# Editing a minibinder against nucleoside 2-deoxyribosyltransferase

An aspartate sits on a helix beside a patch of leucine, alanine and isoleucine in nucleoside 2-deoxyribosyltransferase from Sorangium cellulosum. A 93-residue minibinder faced this site with its β-strands. All structures and outcomes here were predicted computationally, without experimental testing.

Target sequence: MKLYVASSWRNAYQPSVILALRDAGHDVYDFRHPGEGEHGFSWSEIDPDWQRWSVDEFRRGLRHRLAHHAFNRDYKALEWCDGCVLVLPSGMSAHLEAGWCAGRGKLVVVYAPELREAELMYKLFDYGDATPLHRDLNEVISQIEETYRRGLTT

Starting binder: SAYAQLRAIALDAFEELLGDDDDYVPEFKAHADDDGRDDDDDDGEFELLSATPLSFRSRRSGDTVQIVVFRFRNPDSGRTYSAQQVRRPRRRR

The predicted pose of the binder on its target:
């Protein structure tokens, strides 16, 4: 499958998830390494004082050419993917990406090696009779394989 | 260097948790948590915050791939790092 891995920059599990999914033969988009010679987006590329932005400054930053380019790169990957793997713990960006995928009818599988907070809206990721949220990385891989096999037979 | 120190600490902790095995292929990756790039100039005595073992069954070989996920902090700079040490069985030739 073509998979988009959604996580925060601070997530320590993301490289292990990438490794396991690629070992299983999937095409995986890693936002840390979006292409050869490329690196992930940082607001500091626009303004080194970005952490002190007002709302108006943030809105202007969203319209900056570098932000537009970085967004389109990730958005093309979201359109490209057959499914999303959301790696917890993660923040707003990863949850928006996973939610967008679920809203498009795509599979979203959640890897939750530890649970920080109970959140009802994870039911958006229900897929048929499954709630694809797993603590064990083997179960994440198995969920993806089962869903892919069902898609091939239907 | 920061990378070399992190790798050395990670290797020792990995062997303590999972034992030594000469039939594996080692792999180490690390990144700073604030921008995802290593800073080779960051220096000091790094503190191990956590070492979390996990594993998965390889679809290629059927063998178990063992991983320890690490978090580190440099108390002098306040920067945190994430790393993984992987051990997978050597493929036969």

Every edit was in the binder, and each variant was compared with the baseline, the best design up to that point.

## 1. D35E + S58D + V69T

D35E + S58D + V69T was strongly disfavored by the calculation and could not be placed reliably on the target. Binder S58 had hydrogen-bonded to target D23, which an aspartate might repel. V69T added a hydroxyl where valine had rested against target A12 and Y13.

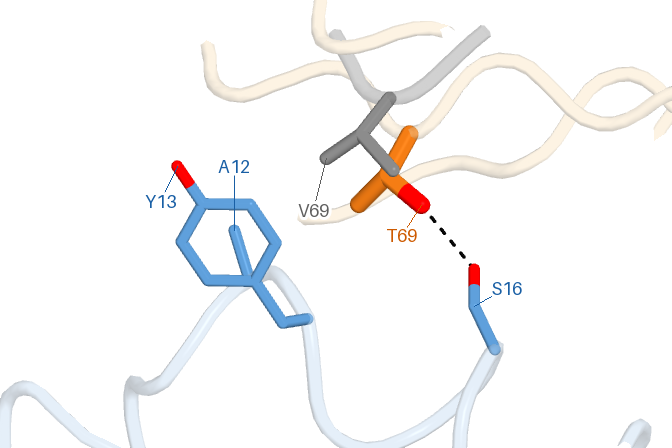
V69T with target A12, Y13 and S16; in close-ups the old side chain is gray, the new one orange and the target blue. Each close-up shows one of several predicted models, with close polar atoms joined by dashes; the description keeps to bonds found in a majority of the models.

## 2. L54A + R59N + R71K

L54A + R59N + R71K was expected to be a much weaker binder, with no dependable binding geometry. Alanine shortened the side chain covering target Y13. Binder R59 had reached from a loop across target A24 and I141 to S142 and E145; asparagine, short and neutral, probably could not replace it.

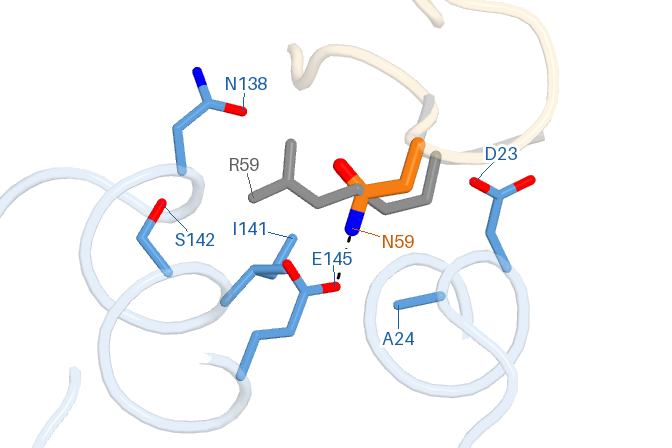
R59N with target D23, A24, I141, S142 and E145.

## 3. D35S + G36A + S58M + Q84D

The calculation heavily disfavored D35S + G36A + S58M + Q84D, leaving its placement uncertain. S58M removed the hydroxyl that had bonded to target D23. Q84D put a charge, possibly costly to bury, where glutamine had lain on target P15 and hydrogen-bonded to S16.

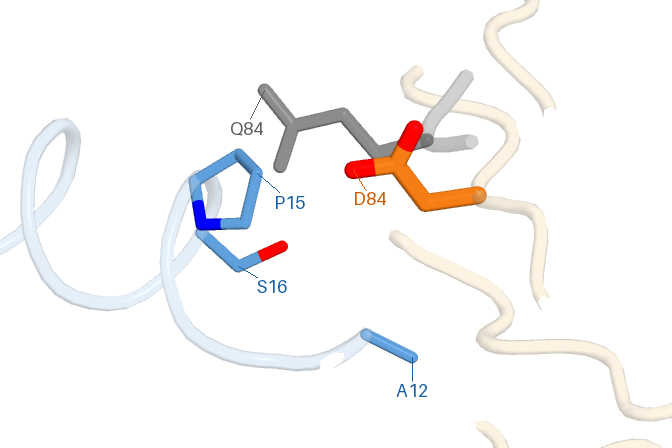
Q84D with target A12, P15 and S16.

## 4. R57I + I67F + R71F + R88L

R57I + I67F + R71F + R88L was expected to bind far more weakly and yielded no trustworthy complex. Leucine could not keep binder R88's salt bridge to target D23, and phenylalanine may have crowded target S16, which I67 had touched.

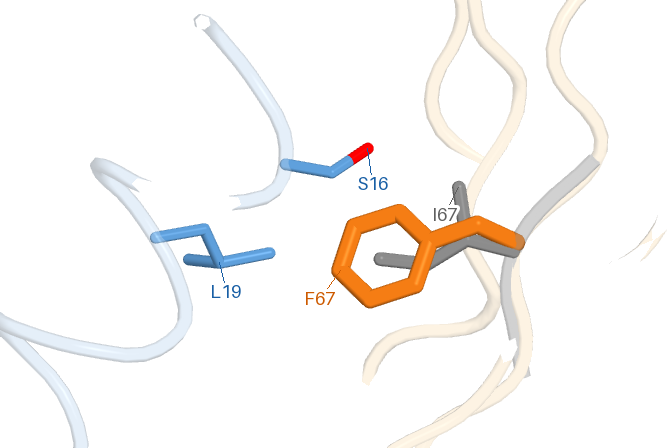
I67F with target S16 and L19.

## 5. T52L + F56K + S82I

T52L + F56K + S82I was sharply disfavored, and its position on the target was unresolved. Binder F56, on the second strand, had nestled among target L19, A20, D23, L137 and I141. Lysine probably suited this mostly nonpolar patch poorly, despite the nearby acid.

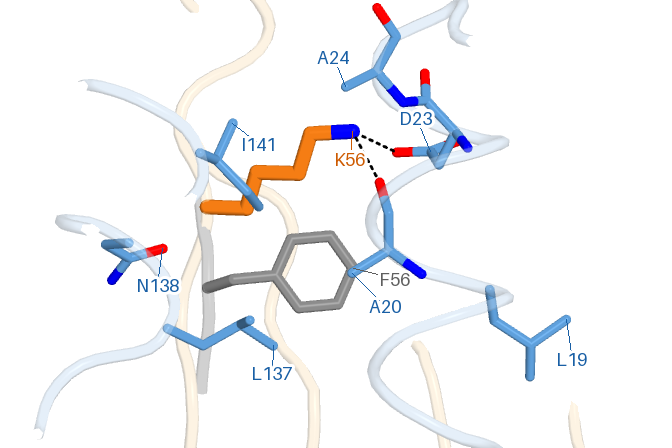
F56K with target L19, A20, D23, L137 and I141.

## 6. R37H + R59I + S82R

R37H + R59I + S82R was expected to be a weaker binder. Binder I59 still touched target A24 and I141 but lost the hydrogen bonds to D23 and S142 and the salt bridge to E145. Binder R82 brought positive charge near target R32, from which binder H31 disengaged. These changes apparently outweighed a new salt bridge between binder D34 and target R10.

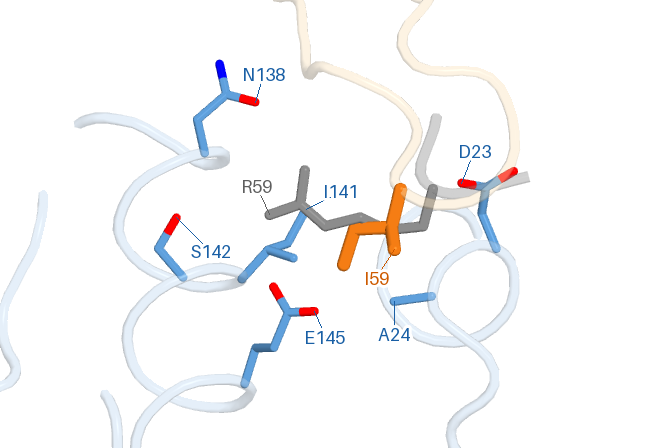
R59I with target A24, I141, S142 and E145.

## 7. G36A + S55T + R60F + S82V

The calculation disfavored G36A + S55T + R60F + S82V. Binder V82 lay against target A12, as serine had. The clearest loss was at binder position 60, where arginine had hydrogen-bonded to the backbone of target R22 and D23, while phenylalanine only grazed D23.

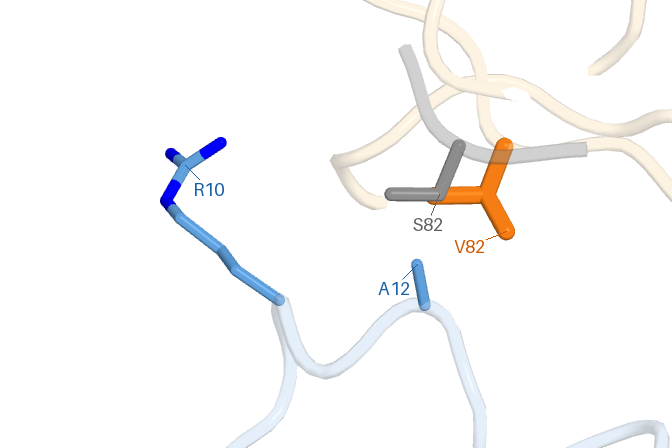
S82V with target R10 and A12.

## 8. L54R + R57H + Q84W + R88Q

L54R + R57H + Q84W + R88Q was expected to be a far weaker binder and had no credible docked arrangement. It replaced the leucine on target Y13 with a charged residue and removed the charge that binder R88 had paired with target D23. Tryptophan may also have been too bulky beside target P15 and S16.

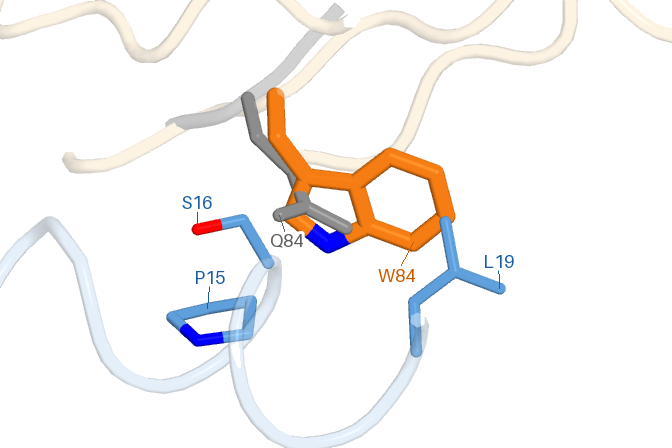
Q84W with target P15, S16 and L19.

## 9. D12A + L18Y + H31R + D76E

D12A + L18Y + H31R + D76E was neither favored nor disfavored, and the baseline stayed. Only H31R altered an interface residue, trading contact with target P15 and a hydrogen bond to R32 for a like charge near R32. A new backbone hydrogen bond from binder D33 to target R10 may have compensated.

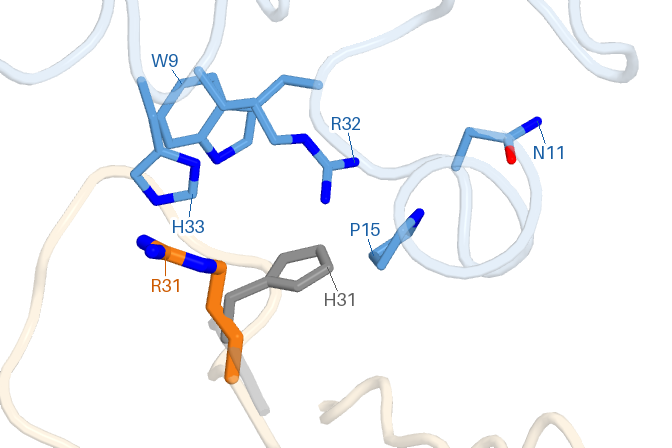
H31R with target P15 and R32.

## 10. D33N + D43E + Q84I

D33N + D43E + Q84I was favored by the calculation and became the baseline. Binder I84, on the fourth strand, gave up the hydrogen bonds to target S16 but stayed against P15, whose nonpolar ring plausibly suited a compact hydrophobic partner. Binder N33 gained a backbone hydrogen bond to target R10, and binder R71 a salt bridge to target E114; binder E43 made no lasting contact. No single edit could be credited.

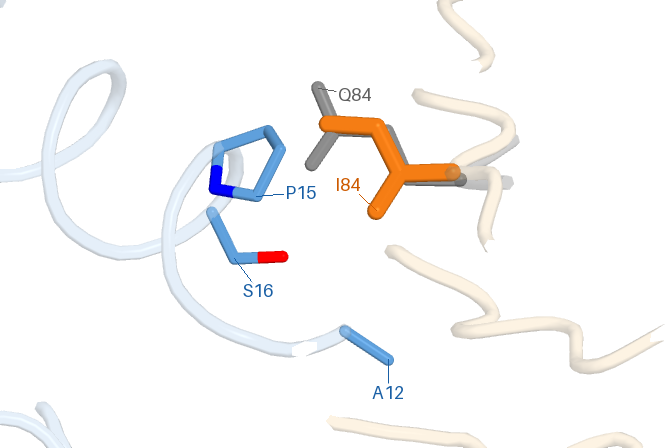
Q84I with target A12, P15 and S16.

## 11. R7E + K29Q + A32L + T52E

R7E + K29Q + A32L + T52E was expected to be a stronger binder and was carried forward as the baseline. Binder T52 had only brushed target Y13, whereas the longer glutamate lay against it and formed a hydrogen bond. This was a plausible, though not isolated, source of the gain. Binder Q29 skimmed target P15, L32 lost alanine's backbone hydrogen bond to target W9, and E7 stayed off the interface.

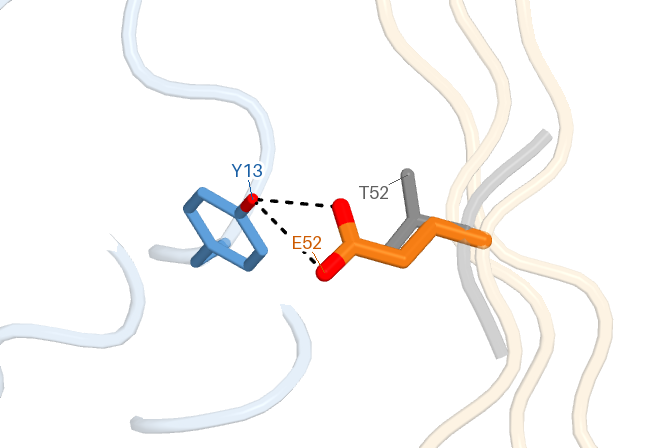
T52E with target Y13.

## 12. F56Y + R60H + S82Y

F56Y + R60H + S82Y was strongly disfavored. Binder Y56 hydrogen-bonded to target D23 but left L19, and Y82 bonded to the backbone of target R10. Meanwhile, binder L54 lost target Y13, R59 lost its backbone bond to D23, and H60 scarcely reached D23. The larger tyrosines may have displaced the sheet, costing more than their hydrogen bonds returned.

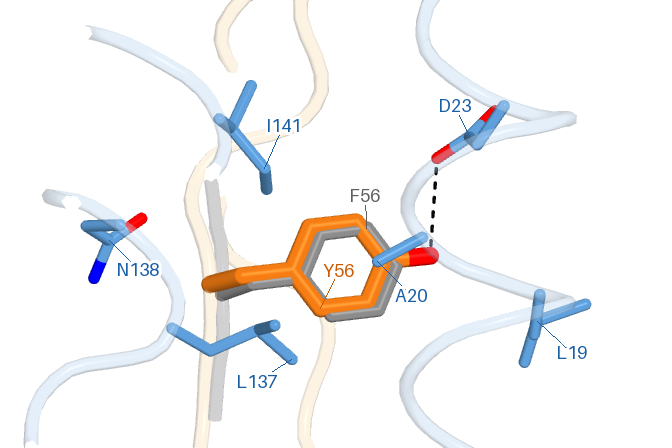
F56Y with target L19, A20, D23, L137 and I141.

## 13. D35E + E52H + F56W + R59Y

D35E + E52H + F56W + R59Y was expected to be a much weaker binder. Binder W56 no longer touched target L137, suggesting a poorer fit for the larger ring. Binder H52 lost the hydrogen bond to target Y13, and Y59 kept the bond to target S142 but lost the E145 salt bridge and contact with D23, A24 and I141. New backbone bonds from binder E35 and S55 to target S42 and N138, respectively, apparently did not compensate.

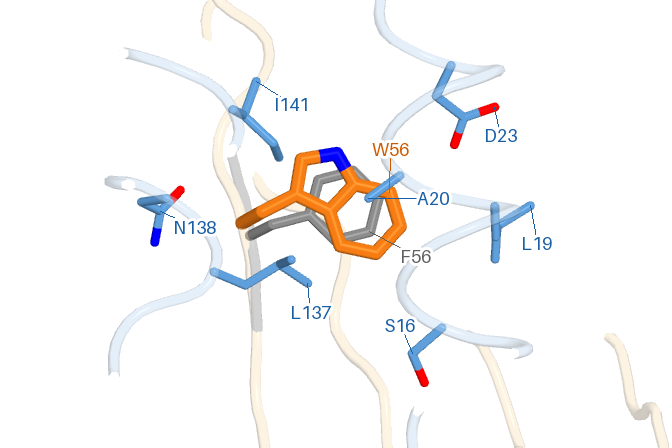
F56W with target L19, A20, D23, L137 and I141.

## 14. R57Q + S58A + I67R + I84A

The calculation disfavored R57Q + S58A + I67R + I84A by a wide margin, finding no reliable placement. S58A removed a hydrogen-bond partner of target D23, I67R put a long, charged side chain by target S16, and I84A probably left P15 less covered.

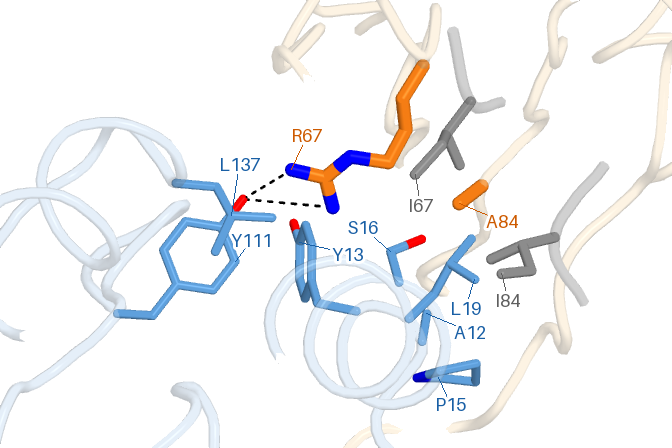
I67R + I84A with target A12, Y13, P15, S16 and L19.

## 15. E27R + S58R + R59I + I67L

E27R + S58R + R59I + I67L was expected to bind much more weakly, with no well-defined complex. Isoleucine could not form binder R59's salt bridge to target E145. Arginine at binder position 58 complemented target D23 in charge but may have been too large for serine's space.

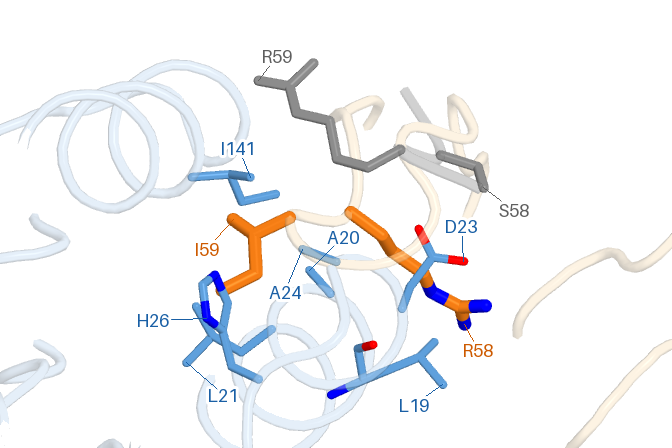
R59I + S58R, laid onto the baseline's pose, with target A20, D23, A24 and I141.

## What the target wanted from a binder

The best design was variant 11, carrying R7E + K29Q + A32L + D33N + D43E + T52E + Q84I. It was strongly favored over the start, and its interface was predicted with confidence.

Final binder: SAYAQLEAIALDAFEELLGDDDDYVPEFQAHLNDDGRDDDDDEGEFELLSAEPLSFRSRRSGDTVQIVVFRFRNPDSGRTYSAIQVRRPRRRR

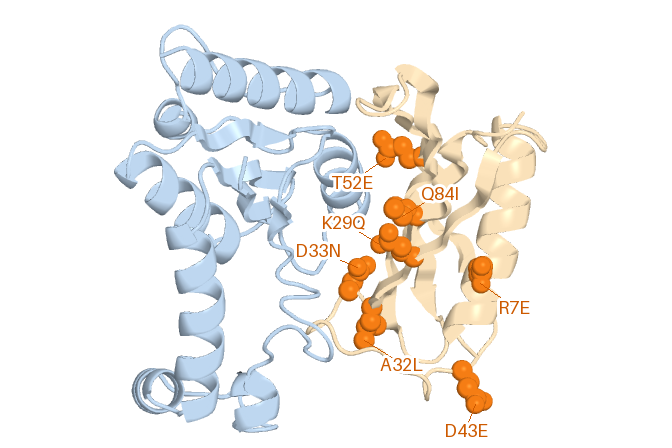
The final complex, with the target pale blue, the binder pale orange and side chains that differ from the start as orange spheres.

Because edits came in groups, preferences at single positions were inferred. The predictions favored a binder whose second strand and adjoining loop carried the interface: phenylalanine at 56 in the patch around target L19, L137 and I141, a small serine at 58 bonded to D23, and arginine at 59 reaching S142 and E145. Every variant that replaced one of these was disfavored.

Along the rest of the sheet, the predictions favored binder E52 and L54 on target Y13, R71 paired with target E114, and medium-sized nonpolar residues such as I67 and I84 over target S16 and P15. They argued against charged side chains at binder positions 54, 56, 67 and 84, larger rings at 56 or 84, and new hydrogen bonds gained at the expense of nonpolar contact.